# Workshop: Mutations on an Antibody Against a Nucleotidyl Transferase Domain

Target: Polymerase nucleotidyl transferase domain-containing protein, from Archaea (possibly one domain of it): MSLDYFKEEWERRINMLKNARQYLKVIKRVCVNEISAECKVILFGSVARGNYRLDSDVDVLVIVPNIKDEWDRSKISVKLHKAINAWDPFEIHVITPEEYKNWYSKFIDIWEEIT

Starting binder, an antibody Fv with heavy chain (HC) and light chain (LC), each numbered sequentially: VH: DVQLQESGPSLVKPSQTLSLTCSVTGDSRRRLSWSWIRKFPGNRLEYMGYVFLGPFTYYNPSLKSRISITRDTSKNQYYLDLNSVTTEDTATYYCANRKPHYWGQGTLVTVSA VL: DIVLTQSPATLSVTPGNSVSLSCRASQSVDGLLHWYQQKSHESPRLLIKYADNKRSGIPSRFSGSGSGTDFTLSINSVETEDFGMYFCQQAFYRQTTFGGGTKLEIK

All structures and binding effects here are computed estimates, and only experiments could confirm them.

## LC Y50D + LC S56A

How does predicted affinity change when LC Y50D and LC S56A are made together?

Predicted affinity falls sharply, so the baseline stays as it is. In CDR-L2, LC Tyr50 rests against target Trp87, and Asp50 loses that contact. LC Ala56 gains a touch on target Phe6 that Ser56 lacks. Elsewhere, HC Asp27 and HC Arg31 lose their salt bridges with target Arg53 and Asp57. One likely factor is that a small, charged Asp is a poor substitute for an aromatic ring beside Trp87.

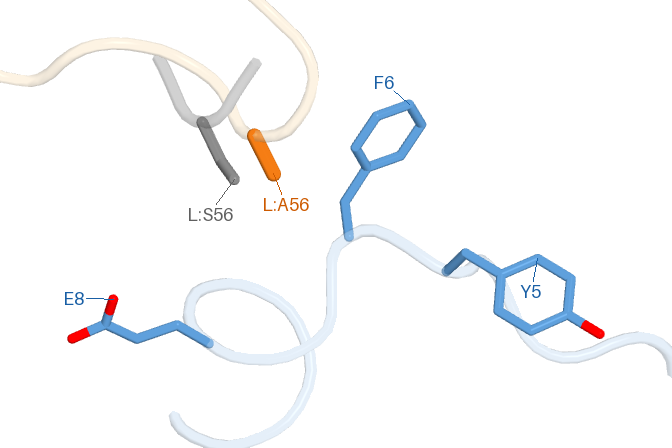
Close-up of LC S56A near target Tyr5, Phe6 and Glu8, with the old side chain in gray, the new one in orange and target residues in blue. The close-ups each come from a single predicted structure, whose polar contacts are dashed; some don't hold up in repeat predictions, and the text doesn't count them.

## HC L32S + HC L53G + LC L32A

Can HC L32S + HC L53G + LC L32A be regarded as beneficial for engaging the target?

No, the set is predicted to be detrimental, and the baseline is kept. HC Leu32 (CDR-H1) covers target Phe44 and Asp59, while Ser32 holds neither. HC Leu53 (CDR-H2) sits on Phe44 and Tyr104, while Gly53 only grazes Trp103 and Phe107. LC Ala32 (CDR-L1) keeps Trp87 but loses Val78. The whole binding position also moves, giving HC Arg31 a new salt bridge with target Asp109. Lost greasy surface probably contributes, though the three mutations can't be separated.

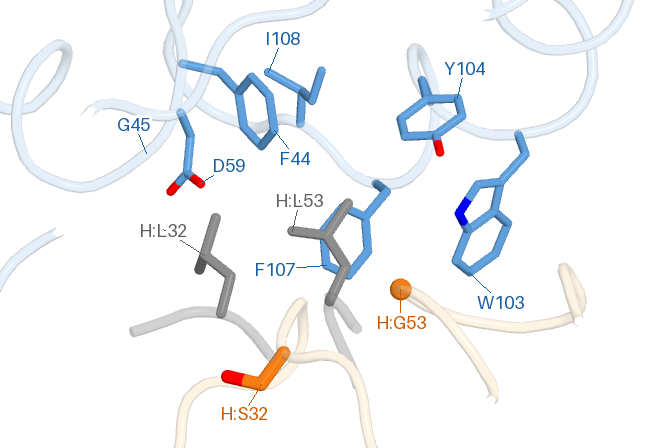
Close-up of HC L53G and HC L32S near target Phe44, Asp59, Trp103, Tyr104 and Phe107.

## HC L53H + HC F56R + LC R94I

In short, what effect should HC L53H + HC F56R + LC R94I have on binding?

It is expected to diminish binding, so the baseline is unchanged. In CDR-H2, HC His53 trades target Phe44 and Tyr104 for Trp103. HC Phe56 gives up Trp103 and Tyr104; Arg56 forms salt bridges with Glu70 and Glu99 but lies close to Arg73, another positive charge. In CDR-L3, LC Arg94 has a salt bridge with Glu70, and Ile94 keeps only a nonpolar touch there and on Trp71. The binding position shifts too. Loss of the LC Arg94 charge may be part of the cost.

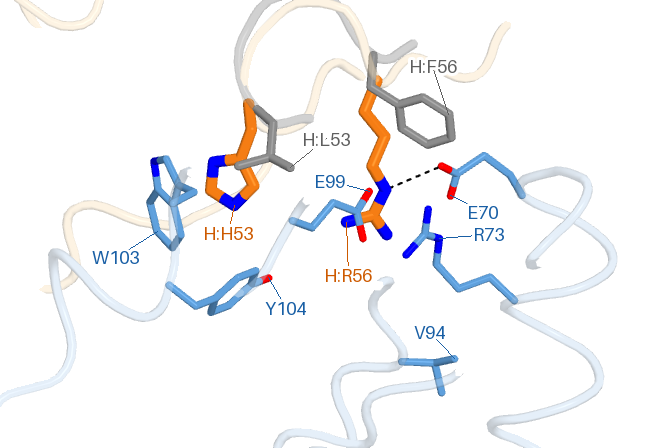
Close-up of HC F56R and HC L53H, with the old binder laid onto the new pose, near target Glu70, Arg73, Glu99, Trp103 and Tyr104.

## HC F52Y + HC K99Y + LC D30N

Is the HC F52Y + HC K99Y + LC D30N variant predicted to be the better binder?

No, it is predicted to be much worse, and the baseline holds. HC Tyr52 (CDR-H2) still meets target His93 and Tyr104 but leaves Phe44. HC Lys99 (CDR-H3) has salt bridges with Asp88 and Glu91, while Tyr99 just brushes Glu91. LC Asp30 (CDR-L1) pairs with Lys82, and Asn30 does not. The likely theme is lost charge pairing, since neither Tyr nor Asn carries the charge it replaces.

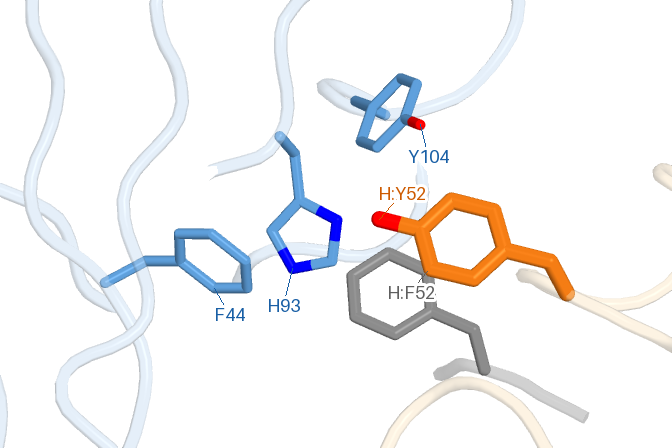
Close-up of HC F52Y near target Phe44, His93 and Tyr104.

## HC R30K + HC F56N + LC Y50L

How do HC R30K + HC F56N + LC Y50L change binding to the target?

They are predicted to erode it, so the baseline remains. HC Arg30 (CDR-H1) hydrogen-bonds to the backbone of target Asn51 and lies along Arg53; Lys30 does neither. HC Asn56 keeps Tyr104, now with a hydrogen bond, but loses Trp103. LC Leu50 still covers Trp87. HC Lys99, though not mutated, loses its salt bridges with Asp88 and Glu91, which may matter as much as any direct swap.

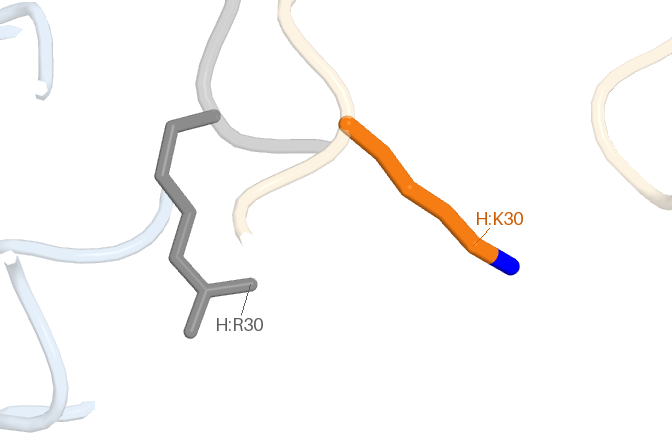
Close-up of HC R30K, with the old binder laid onto the new pose and no target residue close enough to be drawn.

## HC L32P + LC Y50D

What verdict describes the binding consequence of HC L32P + LC Y50D?

Decline, and a large one by prediction; the baseline stands. HC Pro32 only skims target Asp59 and loses Phe44. LC Asp50 has little more than a glancing touch on Trp87. HC Asp27 also loses its salt bridge with Arg53, and LC Leu32 loses Val78. As in the first step, Asp50 is a weak replacement for an aromatic residue at Trp87, but here too it comes with a partner.

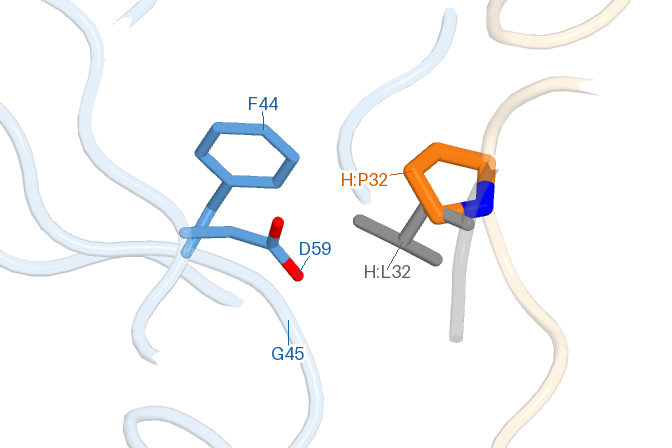
Close-up of HC L32P near target Phe44, Gly45 and Asp59.

## HC L53G + LC K54L + LC Y93L

How does predicted affinity change with HC L53G + LC K54L + LC Y93L?

Predicted affinity rises, and all three mutations are carried forward into the new baseline. HC Gly53 gives up target Phe44 and Tyr104, leaving a faint touch on Phe107. LC Leu54 (CDR-L2) reaches Met1, where Lys54 made no lasting contact. LC Leu93 (CDR-L3) lies on Trp71 instead of Glu70. Some contacts disappear, including the HC Asp27 salt bridge with Arg53. The gain plausibly comes from the nonpolar light-chain contacts, but no single mutation can claim it.

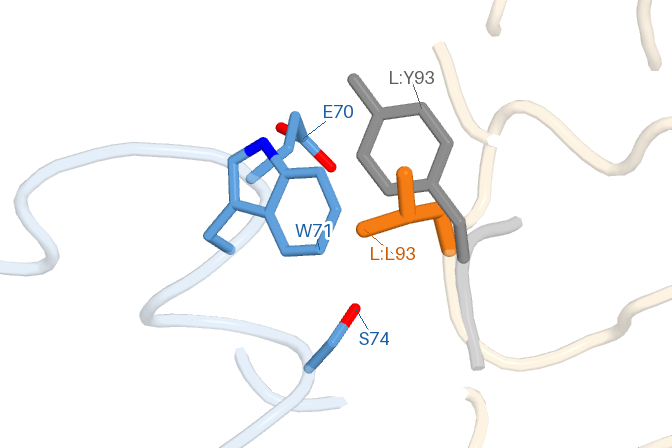
Close-up of LC Y93L near target Glu70, Trp71 and Ser74.

## HC L32I + HC K99L + LC F92M

Would HC L32I + HC K99L + LC F92M be beneficial on the new baseline?

No, the combination is predicted to be strongly detrimental, and the baseline is retained. HC Ile32 keeps target Phe44 but loses Phe107. HC Leu99 loses both salt bridges, with Asp88 and Glu91. LC Met92 (CDR-L3) keeps every contact of Phe92: Trp71, Ser74 and Val78, plus the hydrogen bond from its own backbone to Ser74. The clearest suspect is HC Leu99, which has no charge to offer two acidic residues.

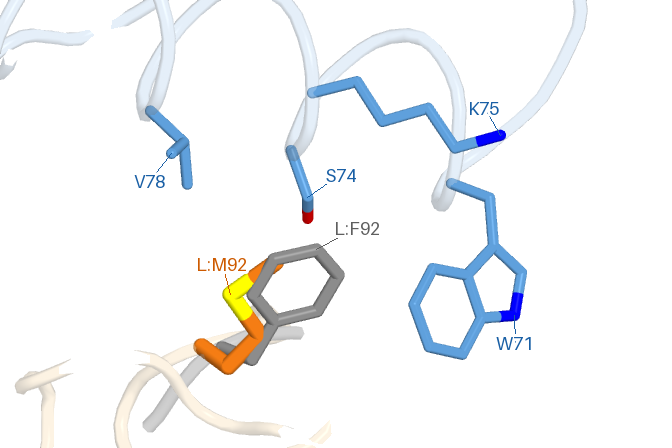
Close-up of LC F92M near target Trp71, Ser74, Lys75 and Val78.

## HC R31Y + LC G31E

What effect is expected from HC R31Y + LC G31E?

The pair is expected to enhance binding, and both mutations join the baseline. HC Arg31 has no lasting contact in the current baseline, and Tyr31 (CDR-H1) just reaches target Asp55. LC Gly31 (CDR-L1) is also idle, while Glu31 lies against Trp87 and hydrogen-bonds to it. HC Asp27 regains its salt bridge with Arg53, HC Leu32 regains Asp59, and LC Leu54 now meets Phe6. A likely contributor is that Glu31 supplies a side chain where Gly has none, though the two mutations are not tested apart.

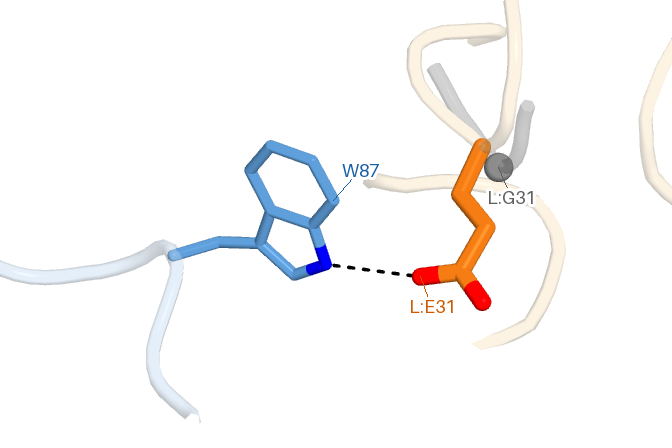
Close-up of LC G31E near target Trp87.

## HC D27Q + HC K99R + LC R94K

Is the HC D27Q + HC K99R + LC R94K variant predicted to be better than this baseline?

No, it is predicted to be worse, and the baseline stays. HC Gln27 (CDR-H1) loses the salt bridge with target Arg53. HC Arg99 keeps Glu91 but not Asp88. LC Lys94 keeps its salt bridge with Glu70 and is no longer crowded by Arg73. HC Tyr31 gains Phe44, Gly45 and Phe107, while HC Arg30 loses its salt bridge with Asp55. The weakened charge pairing is a reasonable explanation, with no way to apportion it.

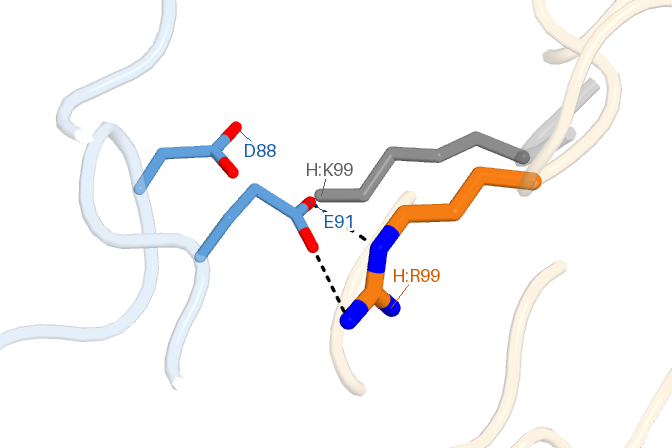
Close-up of HC K99R near target Asp88 and Glu91.

## HC L32V + LC K49R + LC L54F

What do HC L32V + LC K49R + LC L54F do to binding?

They are predicted to leave it about as it is, so the baseline is not replaced. HC Val32 loses target Phe44, Asp59 and Phe107, yet HC Tyr31 moves onto Phe44 and HC Arg30 onto Phe107. LC Arg49 (framework) keeps the salt bridge with Asp88, as expected when one positive residue replaces another. LC Phe54 exchanges Phe6 for Met1 and Tyr5. The new contacts may offset the lost ones.

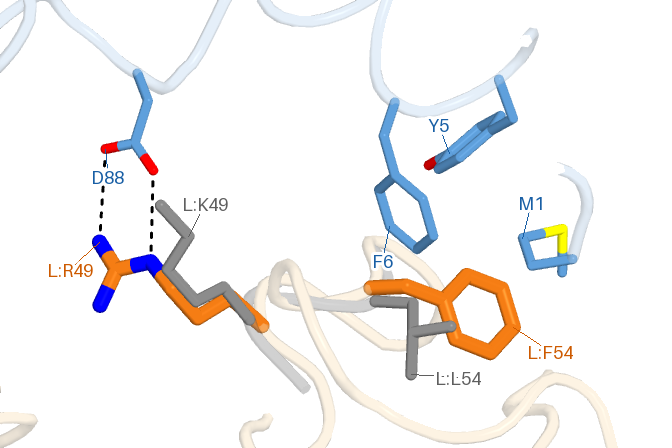
Close-up of LC L54F and LC K49R near target Met1, Tyr5, Phe6 and Asp88.

## HC G54S + HC F56Y

What is the binding consequence of HC G54S + HC F56Y?

None, or close to it, by prediction, and the baseline is kept. In CDR-H2, HC Ser54 adds only a marginal touch on target Phe107. HC Tyr56 stays on Trp103 just as Phe56 does. One aromatic ring replacing another probably explains why so little changes.

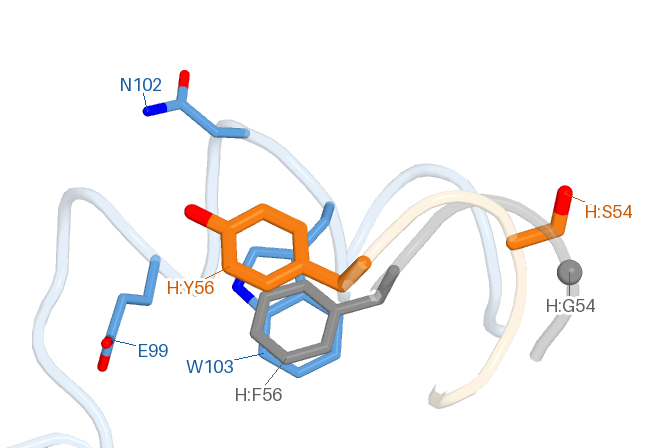
Close-up of HC F56Y and HC G54S near target Glu99, Asn102 and Trp103.

## HC L32T + LC L32H

How does predicted affinity respond to HC L32T + LC L32H?

Predicted affinity drops steeply, and the baseline remains. HC Thr32 loses target Phe44, Asp59 and Phe107, while LC His32 still rests on Trp87. HC Tyr31 and HC Arg30 make the same compensating moves seen with HC Val32, so the contacts alone don't explain the much poorer result. The polarity of Thr and His, in place of two nonpolar Leu residues, is one possible reason.

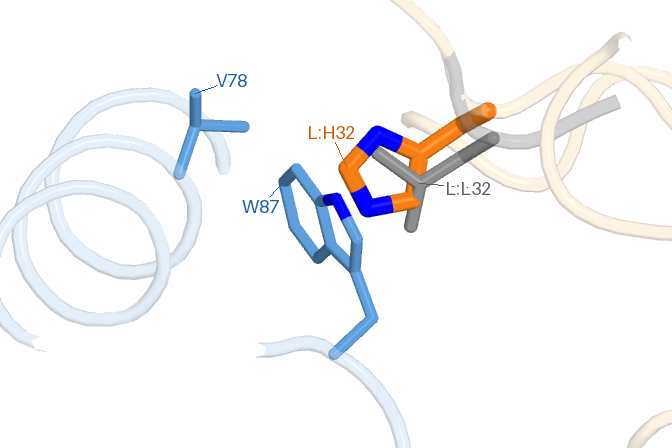
Close-up of LC L32H near target Val78 and Trp87.

## HC K99W + LC L32I + LC L54Y

Can HC K99W + LC L32I + LC L54Y be regarded as beneficial?

No, the set is predicted to be severely detrimental, and the baseline is unchanged. HC Trp99 touches and hydrogen-bonds to target Glu91 but loses the salt bridges with Glu91 and Asp88. HC Arg98, its neighbor, also loses its salt bridge with Glu91. LC Ile32 keeps Trp87, and LC Tyr54 swaps Phe6 for Tyr5. The missing positive charge at HC 99 is again the likeliest cause, though not an isolated one.

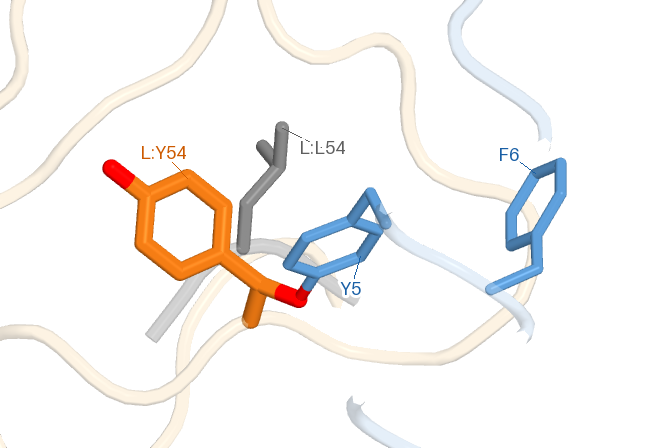
Close-up of LC L54Y near target Tyr5 and Phe6.

## HC R98N + LC K49Y + LC Y50M

What effect should HC R98N + LC K49Y + LC Y50M have on binding?

It is expected to diminish binding greatly, so the baseline stands. HC Asn98 (CDR-H3) loses the salt bridge with target Glu91. LC Tyr49 touches Asp88 without a salt bridge, and LC Met50 still covers Trp87. The binding position shifts: LC Asp30 switches from Lys82 to Lys75, while LC Glu31 leaves Trp87 for Lys82. Removing two positive charges that face acidic residues probably hurts.

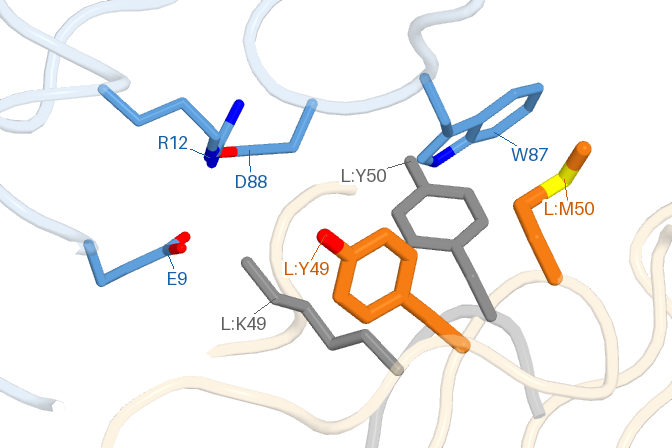
Close-up of LC Y50M and LC K49Y near target Glu9, Arg12, Trp87 and Asp88.

## HC R30N + LC L54V

Is the HC R30N + LC L54V variant predicted to be the better binder?

No, it is predicted to be comparable, so the baseline is not replaced. HC Arg30 has a salt bridge with target Asp55 and lies near Arg53, a like charge. HC Asn30 drops both and hydrogen-bonds to Ser46 and Ser56, while HC Tyr31 gains a hydrogen bond to Asp55. LC Val54 moves from Phe6 to Met1. The new polar contacts may make up for the lost salt bridge.

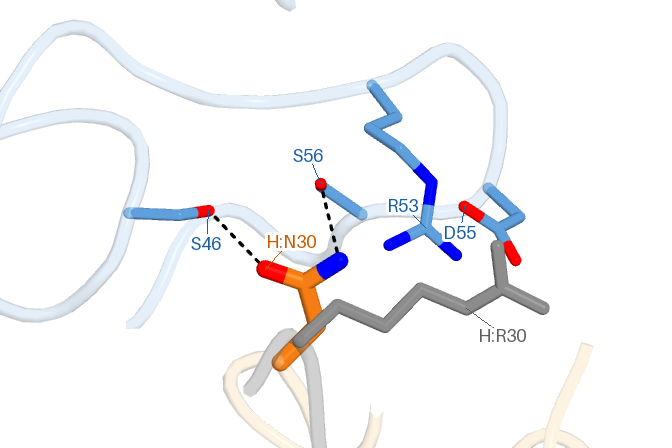
Close-up of HC R30N near target Ser46, Arg53, Asp55 and Ser56.

## HC R29M + LC E31Q

How do HC R29M + LC E31Q change binding?

They are predicted to leave it essentially as it is, and the baseline is kept. HC Arg29 (CDR-H1) only brushes target Asn51, and Met29 touches nothing for long. LC Gln31 still lies against Trp87 but loses the hydrogen bond. Since Gln is close to Glu in size, the preserved contact may matter more here than the charge.

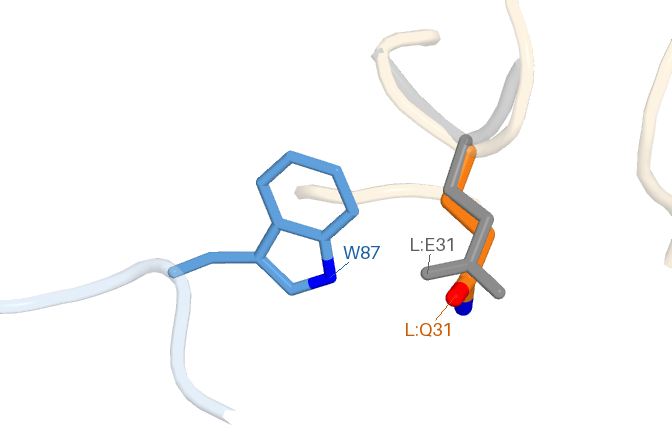
Close-up of LC E31Q near target Trp87.

## The Final Design

The overall best is the baseline carrying HC R31Y + HC L53G + LC G31E + LC K54L + LC Y93L, predicted to bind far better than the starting design.

Final design: VH: DVQLQESGPSLVKPSQTLSLTCSVTGDSRRYLSWSWIRKFPGNRLEYMGYVFGGPFTYYNPSLKSRISITRDTSKNQYYLDLNSVTTEDTATYYCANRKPHYWGQGTLVTVSA VL: DIVLTQSPATLSVTPGNSVSLSCRASQSVDELLHWYQQKSHESPRLLIKYADNLRSGIPSRFSGSGSGTDFTLSINSVETEDFGMYFCQQAFLRQTTFGGGTKLEIK

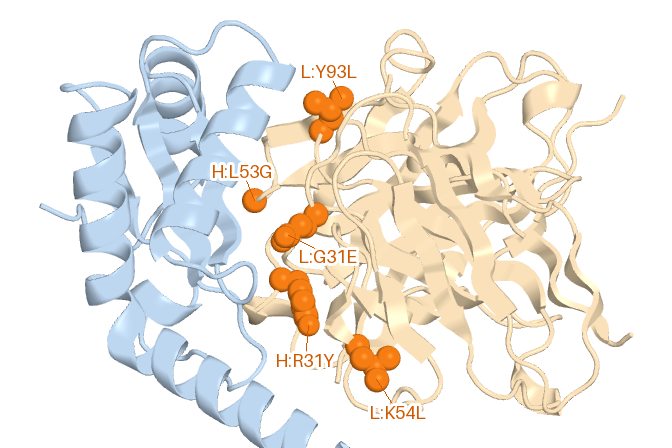
The whole final complex, with the target in pale blue, the binder in pale orange and the side chains that differ from the start as orange spheres.

## What This Target Wants from a Binder

The predictions favor positive charge facing the target's acidic patch. HC Lys99 sits between Asp88 and Glu91, and every set that replaces it scores lower, even with Arg; the uncharged Tyr, Leu and Trp appear in the steepest drops. HC Arg98 and LC Lys49 seem to play similar roles, and LC Arg49 is tolerated. LC Arg94 opposite Glu70 is also best left alone, though its replacements never appear by themselves.

Around Trp71 and Trp87, the light chain does best with nonpolar or aromatic cover: Leu93 on Trp71, and Leu32 and Tyr50 on Trp87. Asp50 is worth avoiding, as both sets containing it fall far. LC 31 benefits from a side chain that reaches Trp87, and Glu and Gln look alike there. LC 54 accepts Leu, Val or Phe near the target's first residues, while Tyr54 appears only in a losing set.

On the heavy chain, an aromatic residue at 56 suits Trp103. Leu32 is the safer choice near Phe44, since Ser, Pro, Ile and Thr all come in losing sets, although Val is tolerated in one combination. HC 53 depends on its company: Gly53 appears in both a losing and a winning set. Most of these mutations travel together, so each lesson is a lead to test alone, not a settled rule.